Mutating a nanobody against a type I restriction-modification specificity protein

The target was a type I restriction modification DNA specificity domain-containing protein from Bacteroidales.

Target sequence: MSEIELPFEIPSSWSLARLNAVCQLTDGLKATGKQCLLDAKYLRGKSSGTIVEQGKLVYKGDNIVLVDGENSGEVFIVPQDGYMGSTFKQLWISSSMYEPYILAFIQFYKETLRNSKKGAAIPHLNKELFYGLIIGIPPFQEQKRIVQKIELSAQLLK

Starting nanobody, numbered sequentially along the chain: QVQLQESGGGLVQAGGSLRLSCAASGRNPFFLIMGWYRQAPGKERELVATITILDDTKYADSVRGRFTIARDNAKNTVYLQMNSLNPEDTAVYYCNAILGFASSPDGLDYWGQGTQVTVSS

The two are predicted to dock like this:
Amino acid sequence: MSEIELPFEIPSSWSLARLNAVCQLTDGLKATGKQCLLDAKYLRGKSSGTIVEQGKLVYKGDNIVLVDGENSGEVFIVPQDGYMGSTFKQLWISSSMYEPYILAFIQFYKETLRNSKKGAAIPHLNKELFYGLIIGIPPFQEQKRIVQKIELSAQLLK
Amino acid sequence: QVQLQESGGGLVQAGGSLRLSCAASGRNPFFLIMGWYRQAPGKERELVATITILDDTKYADSVRGRFTIARDNAKNTVYLQMNSLNPEDTAVYYCNAILGFASSPDGLDYWGQGTQVTVSS
């Protein structure tokens, strides 16, 4: 993982990794039975929901990522058990990471991707590019403090 | 994109002081690490000081005790207070900022164009 010589210094307790070392996009497991369909429209509060007889089951608290459409890269926290919509992938995050730190990273990537592309027909999350992104990994407690600083700074910059 | 603008360089007598500033602009809300590097004629670029988003600092041995780095996260600005300057500090000083949450299109980091510091004896 240290194949790249950097032109800058990082603290010795920090490391760098590709995103695939700490998270994965998965399809989930097919299940049968009546569950609410958790598509993007429902999750944004723009529909009352639909009961369907089969799908890819996700549980309350799971993270799912839009992989198709204009808002590719957007992460949702599943609000209730149900079947995730076809435009989503399940996002697994290593238990060694502070989840909000990873989610902040993905949110920034989404904004960068949106702003860097012009005239694209239909946006789609490039899984290979996503997994290849470089993320800085401080110790777990520093990840927490960094997220707190980001949240405080966002409030002050309003 | 993100742009870094240095200021505060110039000519100063040995023993004097200068304060460098580097302001980051653009839409990136946070840098994990900001810092200063310098390059004297005929020499390779070298670290002067870094500061993390958590305010942890690191200094090159040649400047420890004389230089102080600080950052203002609300302004996305990093400062370098340089005291007790000597002619060996003469160099172009470069601001550096590292994105903590994504690579830039060209890499992990951003650099300013540099500001000249000249210390006369």

Nothing was measured in the lab: every structure was predicted, and every effect was judged from the computed interface.

Design 1. When I53Y, A102I and L108I were modeled together, the complex was greatly destabilized. In the starting binder, I53 had rested on target I146, A102 had grazed target F105, and L108 had covered target F8 and I134. The variant had no reliable placement, so no single mutation could be blamed.

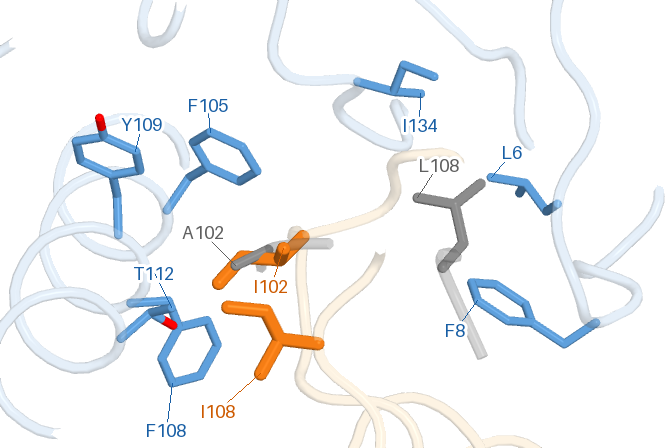
A102I and L108I near target F8, F105 and I134, with old side chains gray, new ones orange and target residues blue. Only one of the repeated predictions is pictured each time, with dashes for its possible hydrogen bonds; a bond that most other predictions lack is treated as absent in the text.

Design 2. The L32V variant was predicted to associate less readily than the current lead, still the starting binder. This CDR1 leucine had spanned target W14 and I146. Valine reached only W14, and binder I33 and T52 lost that tryptophan, suggesting that the shorter side chain filled the hydrophobic patch less well.

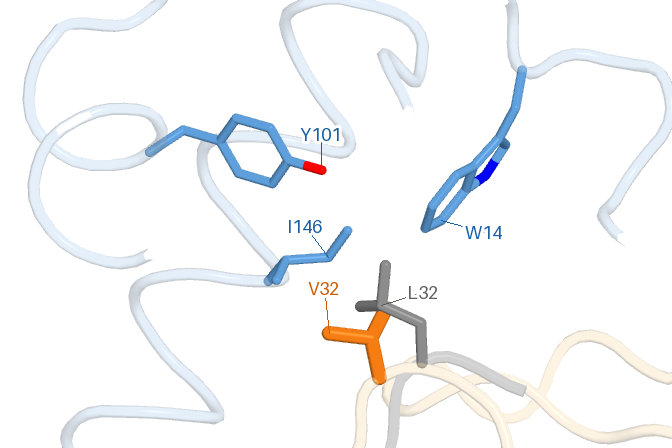
L32V with target W14, Y101 and I146.

Design 3. The binder with F30L, D55L and F101K was predicted to underperform the current lead badly. Binder F30 had touched target I150, D55 had formed a salt bridge with target K149, and CDR3's F101 had nestled among target Y101, A104, F105, F108 and I150. Losing the bridge or putting a charge in that greasy patch could each be costly, but no dependable pose emerged.

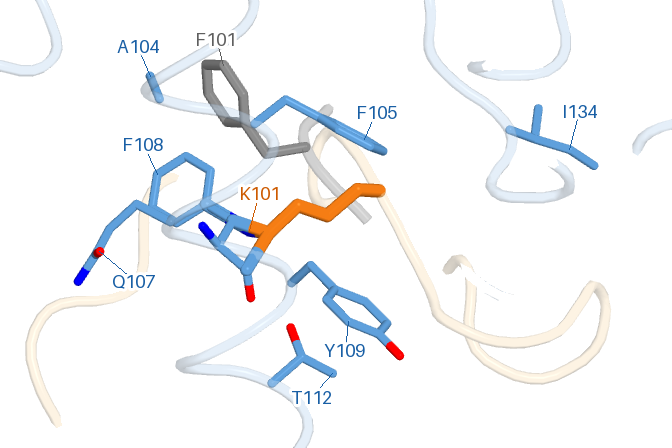
F101K near target A104, F105 and F108.

Design 4. F30L alone left predicted potency about equal to the current lead's. The CDR1 side chain exchanged target I150 for K149 and S153, staying on the same helix. Since this was tolerated, design 3 probably suffered from its other mutations.

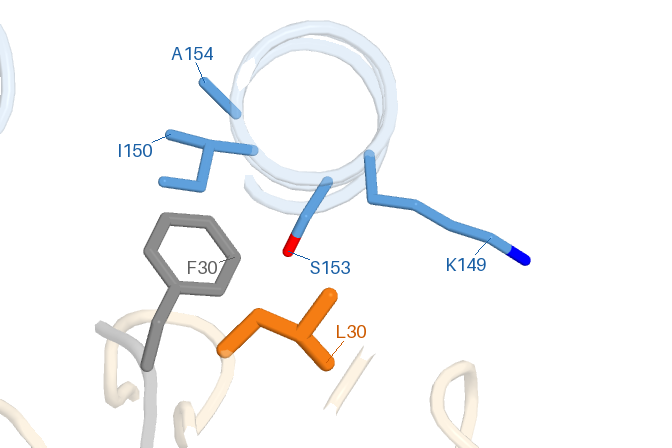
F30L with target K149, I150, S153 and A154.

Design 5. When F30I was modeled, the complex was stabilized, and this became the current lead. Isoleucine gave up phenylalanine's contact with target I150 and only brushed target F108, so the contacts did not explain the gain.

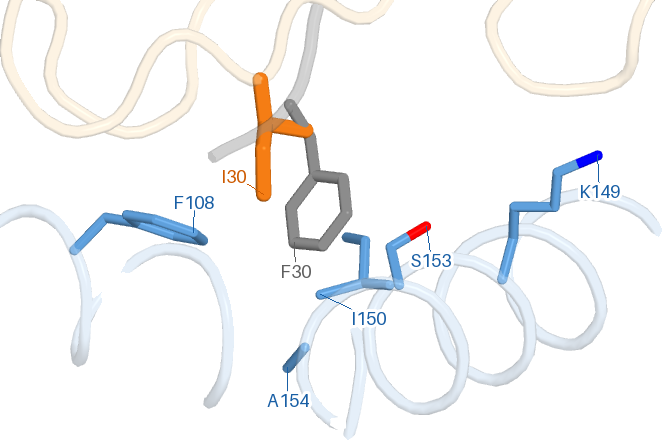
F30I with target F108, K149 and I150.

Design 6. With I30E, L54F and F101Y, the binder was predicted to associate far less readily than the current lead. In that lead, binder I30 and F101 only skimmed target F108 and F105, respectively, while CDR2's L54 lay against target E142, R145 and I146. Added polarity near the aromatic residues or bulk at 54 may have hurt, but the variant could not be placed with confidence.

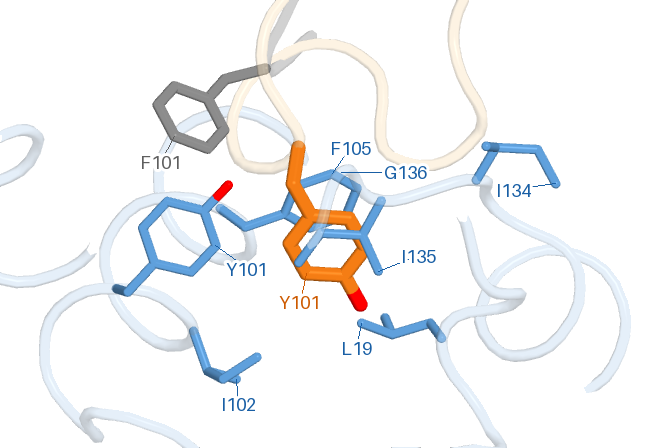
F101Y, laid onto the earlier pose, near target Y101, F105 and I134.

Design 7. The binder carrying L32I, S104L and D109T was expected to underperform the current lead. Binder residue 32 kept target W14 and added I150, the previously unengaged residue 104 grazed target L129, and residue 109 stayed on target F8. Binder I33 lost target W14. As in design 2, a beta-branched residue at 32 accompanied a setback, though here it was not isolated.

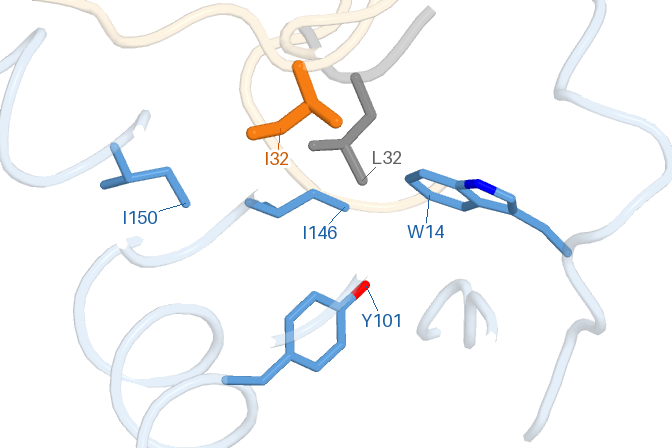
L32I with target W14, I146 and I150.

Design 8. I33R, L99F and D109N made the binder far less potent than the current lead in the prediction. Binder I33 had sat on target I10 and W14, D109 had touched target F8, and L99 had lacked a steady partner. Arginine seemed a poor fit for that nonpolar surface, although no trustworthy pose was available to check.

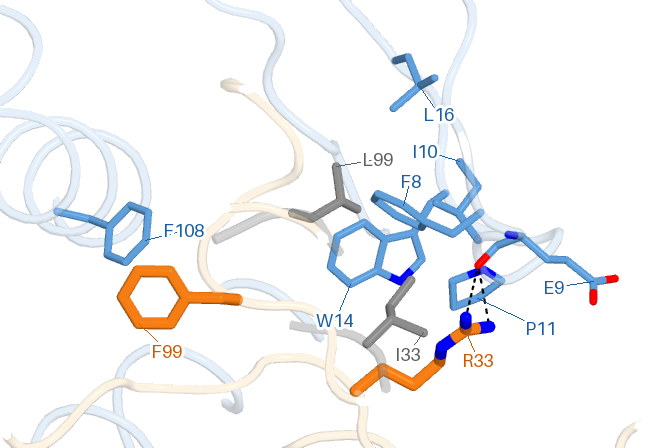
I33R and L99F near target F8, I10 and W14.

Design 9. When I30V, K58R and I98G were modeled, the complex was stabilized, and all three were carried forward. Binder V30 settled against target F108 and I150, and R58 preserved the salt bridge to target E9. G98 nearly let go of target F8, but binder I33 and L99 moved onto that ring, although I33 lost target W14. Removing a side chain may have let its neighbors pack better, but the credit belonged to the set.

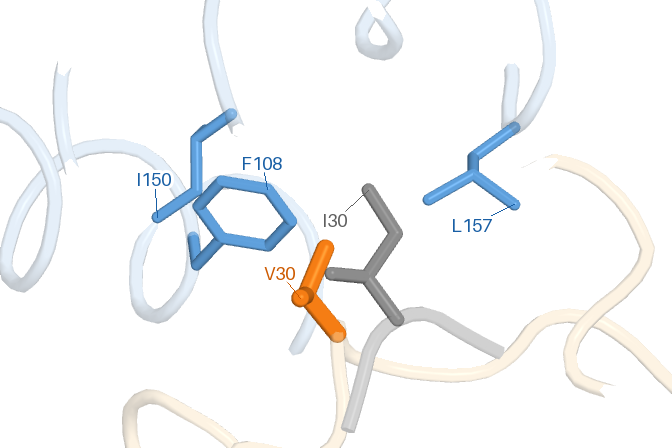
I30V with target F108, I150 and L157.

Design 10. The T52I variant was predicted to associate far less readily than the current lead. The CDR2 threonine had fitted against target P11 and W14, whereas isoleucine yielded no credible pose. This lone mutation suggested a tight site with little room for a larger side chain.

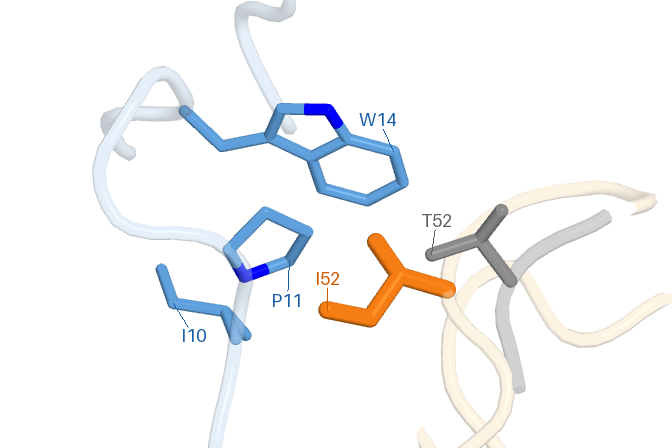
T52I, laid onto the earlier pose, with target I10, P11 and W14.

Design 11. The binder with I53F roughly matched the current lead in predicted binding. The CDR2 ring kept target I146 and added K149 and I150, with a backbone hydrogen bond to K149. CDR3 gained hydrogen bonds to target Y109 and T112, but binder A102 lost its packing on target F105 and Y109. The gains and losses may have cancelled, and the mutation was not kept.

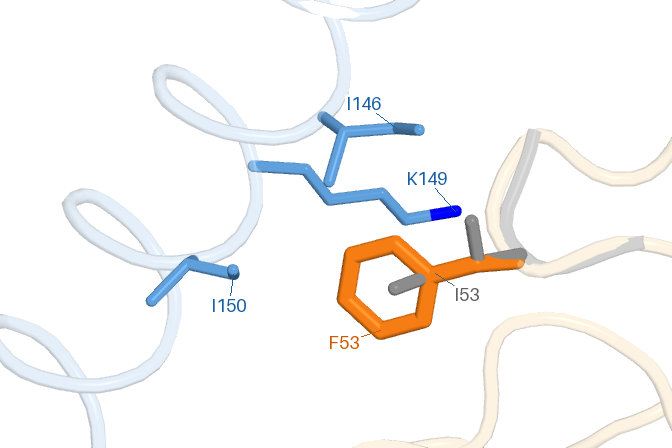
I53F with target I146, K149 and I150.

Design 12. I53E, L99W and A102W sharply lowered predicted potency relative to the current lead. Binder I53 had contacted target I146, L99 had lain on target F8, W14 and L16, and A102 had tucked against target F105, F108 and Y109. A charge on a nonpolar contact and tryptophans in occupied spaces were plausible liabilities, but the pose was too uncertain to say.

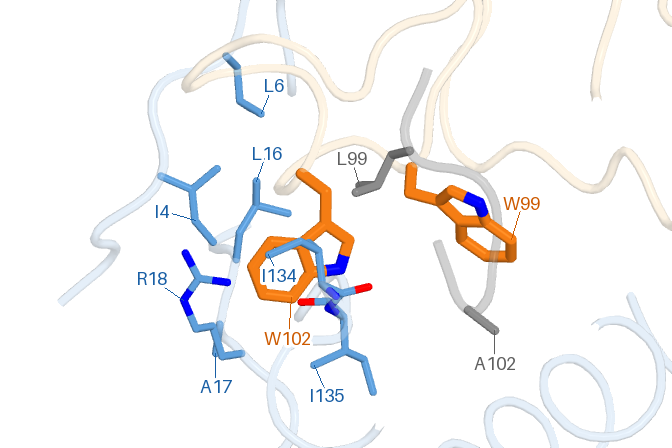
A102W and L99W, laid onto the earlier pose, near target L6, L16 and I134.

Design 13. When N28F, D106S and D109G were modeled, the complex was essentially unaffected, and the current lead stood. Binder residues 28 and 106 had lacked steady contacts; now F28 reached target L157 and S106 brushed target I134. G109 retained little of aspartate's contact with target F8, and binder A102 slipped off target F105 and F108. New peripheral packing brought no net benefit.

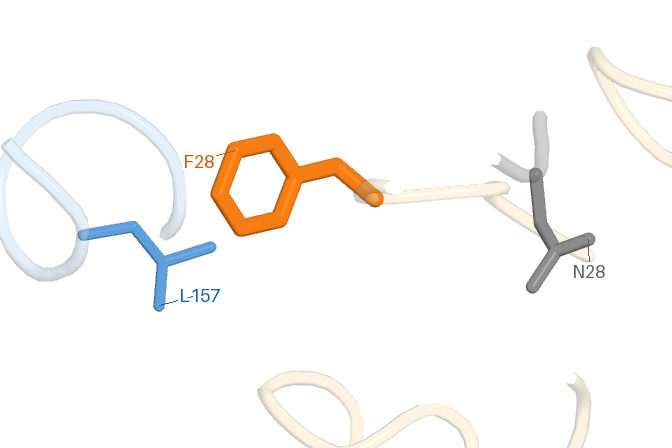
N28F with target L157, the old binder laid onto the new pose.

Design 14. With T52Y, S103Y and P105A, predicted association fell far below the current lead's. Binder Y52 kept target P11 but lost W14. In CDR3, residue 103 traded light contact with target L133 and I134 for a glancing one with L6, and A105 lost proline's hold on I134. This fitted the idea that position 52 needed to stay small, though the loop mutations could also have contributed.

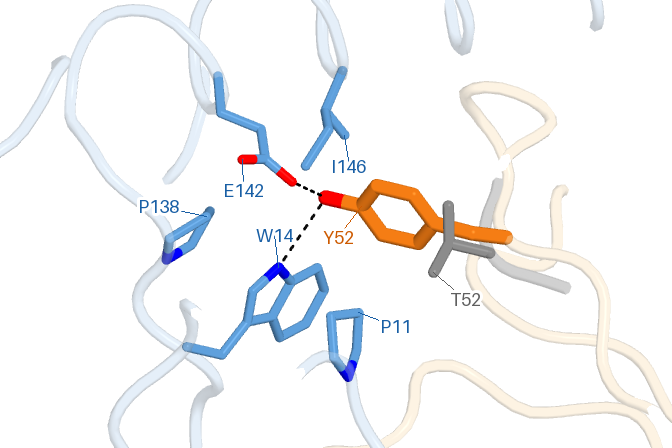
T52Y with target P11, W14 and I146.

Design 15. The binder with A102P, G107Q and D109G was predicted to outbind the current lead, and replaced it. Binder P102 kept alanine's contacts with target F105, F108 and Y109 and added L133. Q107, like the glycine before it, had no steady partner, and G109 largely released target F8. Binder S103 gained a hydrogen bond to the backbone of target I134, and R27 reached target N115. Proline may have stiffened CDR3 in a useful shape, but it was never tried alone.

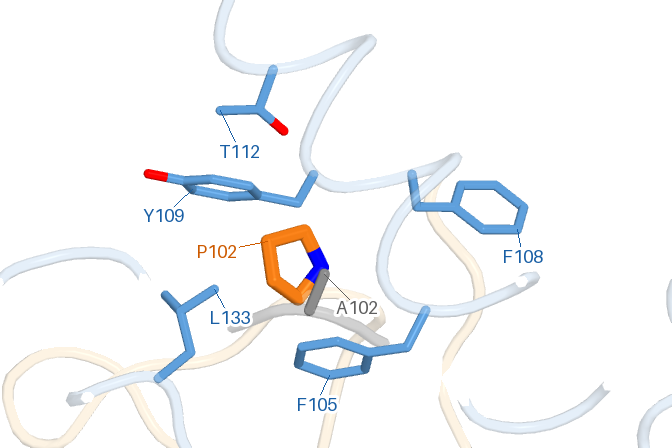
A102P with target F105, F108, Y109 and L133.

Design 16. L32M, L54Y and S103L left the binder far less potent than the current lead in the model, with no convincing pose. Binder L32 had bridged target W14 and I146, L54 had lain along target E142, R145 and I146, and S103 had hydrogen-bonded to the backbone of target I134. Design 6 had also placed a ring at 54, hinting at crowding there, though both had other mutations.

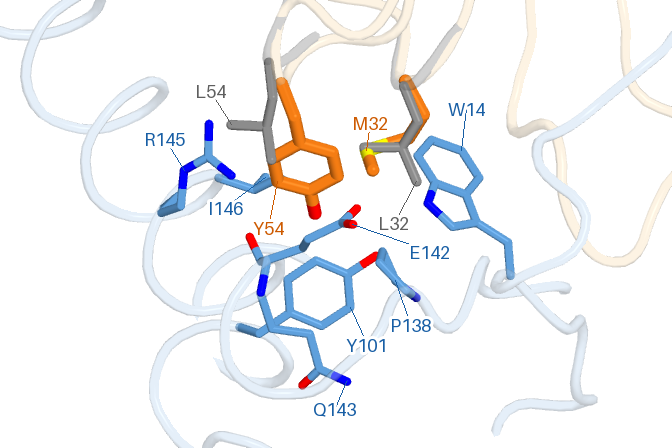
L54Y and L32M, laid onto the earlier pose, near target W14, E142 and I146.

Design 17. When V30F, R58K and S103A were modeled, the complex was about as stable as before, and the current lead was retained. Binder F30 added target I146 to valine's contacts, and K58 maintained the salt bridge with target E9. A103 lost serine's side-chain hydrogen bond but packed on target I134 and kept the backbone-to-backbone bond, suggesting that the hydroxyl was dispensable.

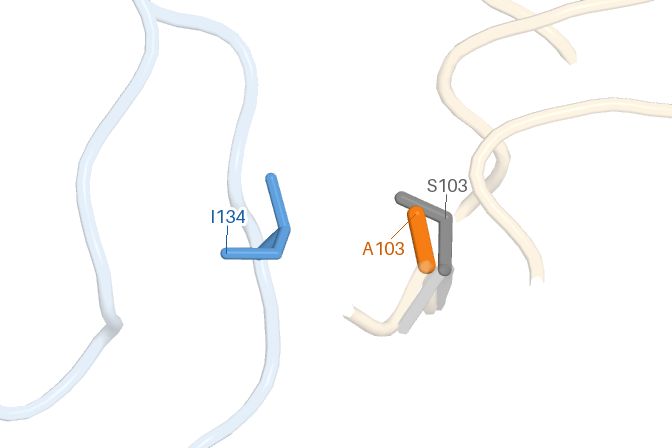
S103A with target I134.

The best overall was design 15, which differed from the start by F30V, K58R, I98G, A102P, G107Q and D109G. It was predicted to bind far better than the starting nanobody, with a confidently modeled interface.

Final sequence: QVQLQESGGGLVQAGGSLRLSCAASGRNPVFLIMGWYRQAPGKERELVATITILDDTRYADSVRGRFTIARDNAKNTVYLQMNSLNPEDTAVYYCNAGLGFPSSPDQLGYWGQGTQVTVSS

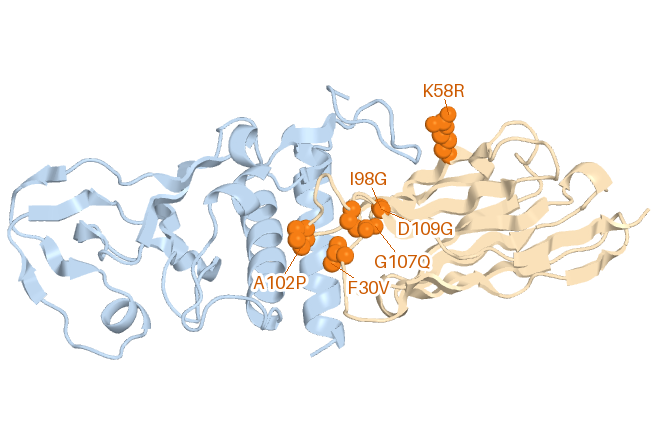
The final complex, with the target pale blue, the binder pale orange and side chains that differ from the start as orange spheres.

The predictions favored a mostly hydrophobic interface. Binder L32, I33, Y37, T52, L99 and L108 covered the surface around target F8 and W14, with leucine preferred at 32 and compact threonine at 52. Binder F101 and P102 met the helix bearing target F105 and F108, while I53 and L54 lay on target I146. Positions 30 and 53 accepted either aliphatic or aromatic hydrophobic side chains. The favored designs also kept a small residue at binder 103, pairing with the backbone of target I134, along with D55 opposite target K149 and lysine or arginine at 58 opposite target E9.

The clearest things to avoid, by these predictions, were enlarging binder residue 52 and shortening residue 32. Charges at 30, 33, 53 or 101, rings at 54, and bulky residues at 99, 102 or 103 also accompanied large predicted losses, but only in combination with other mutations, so those warnings were less certain.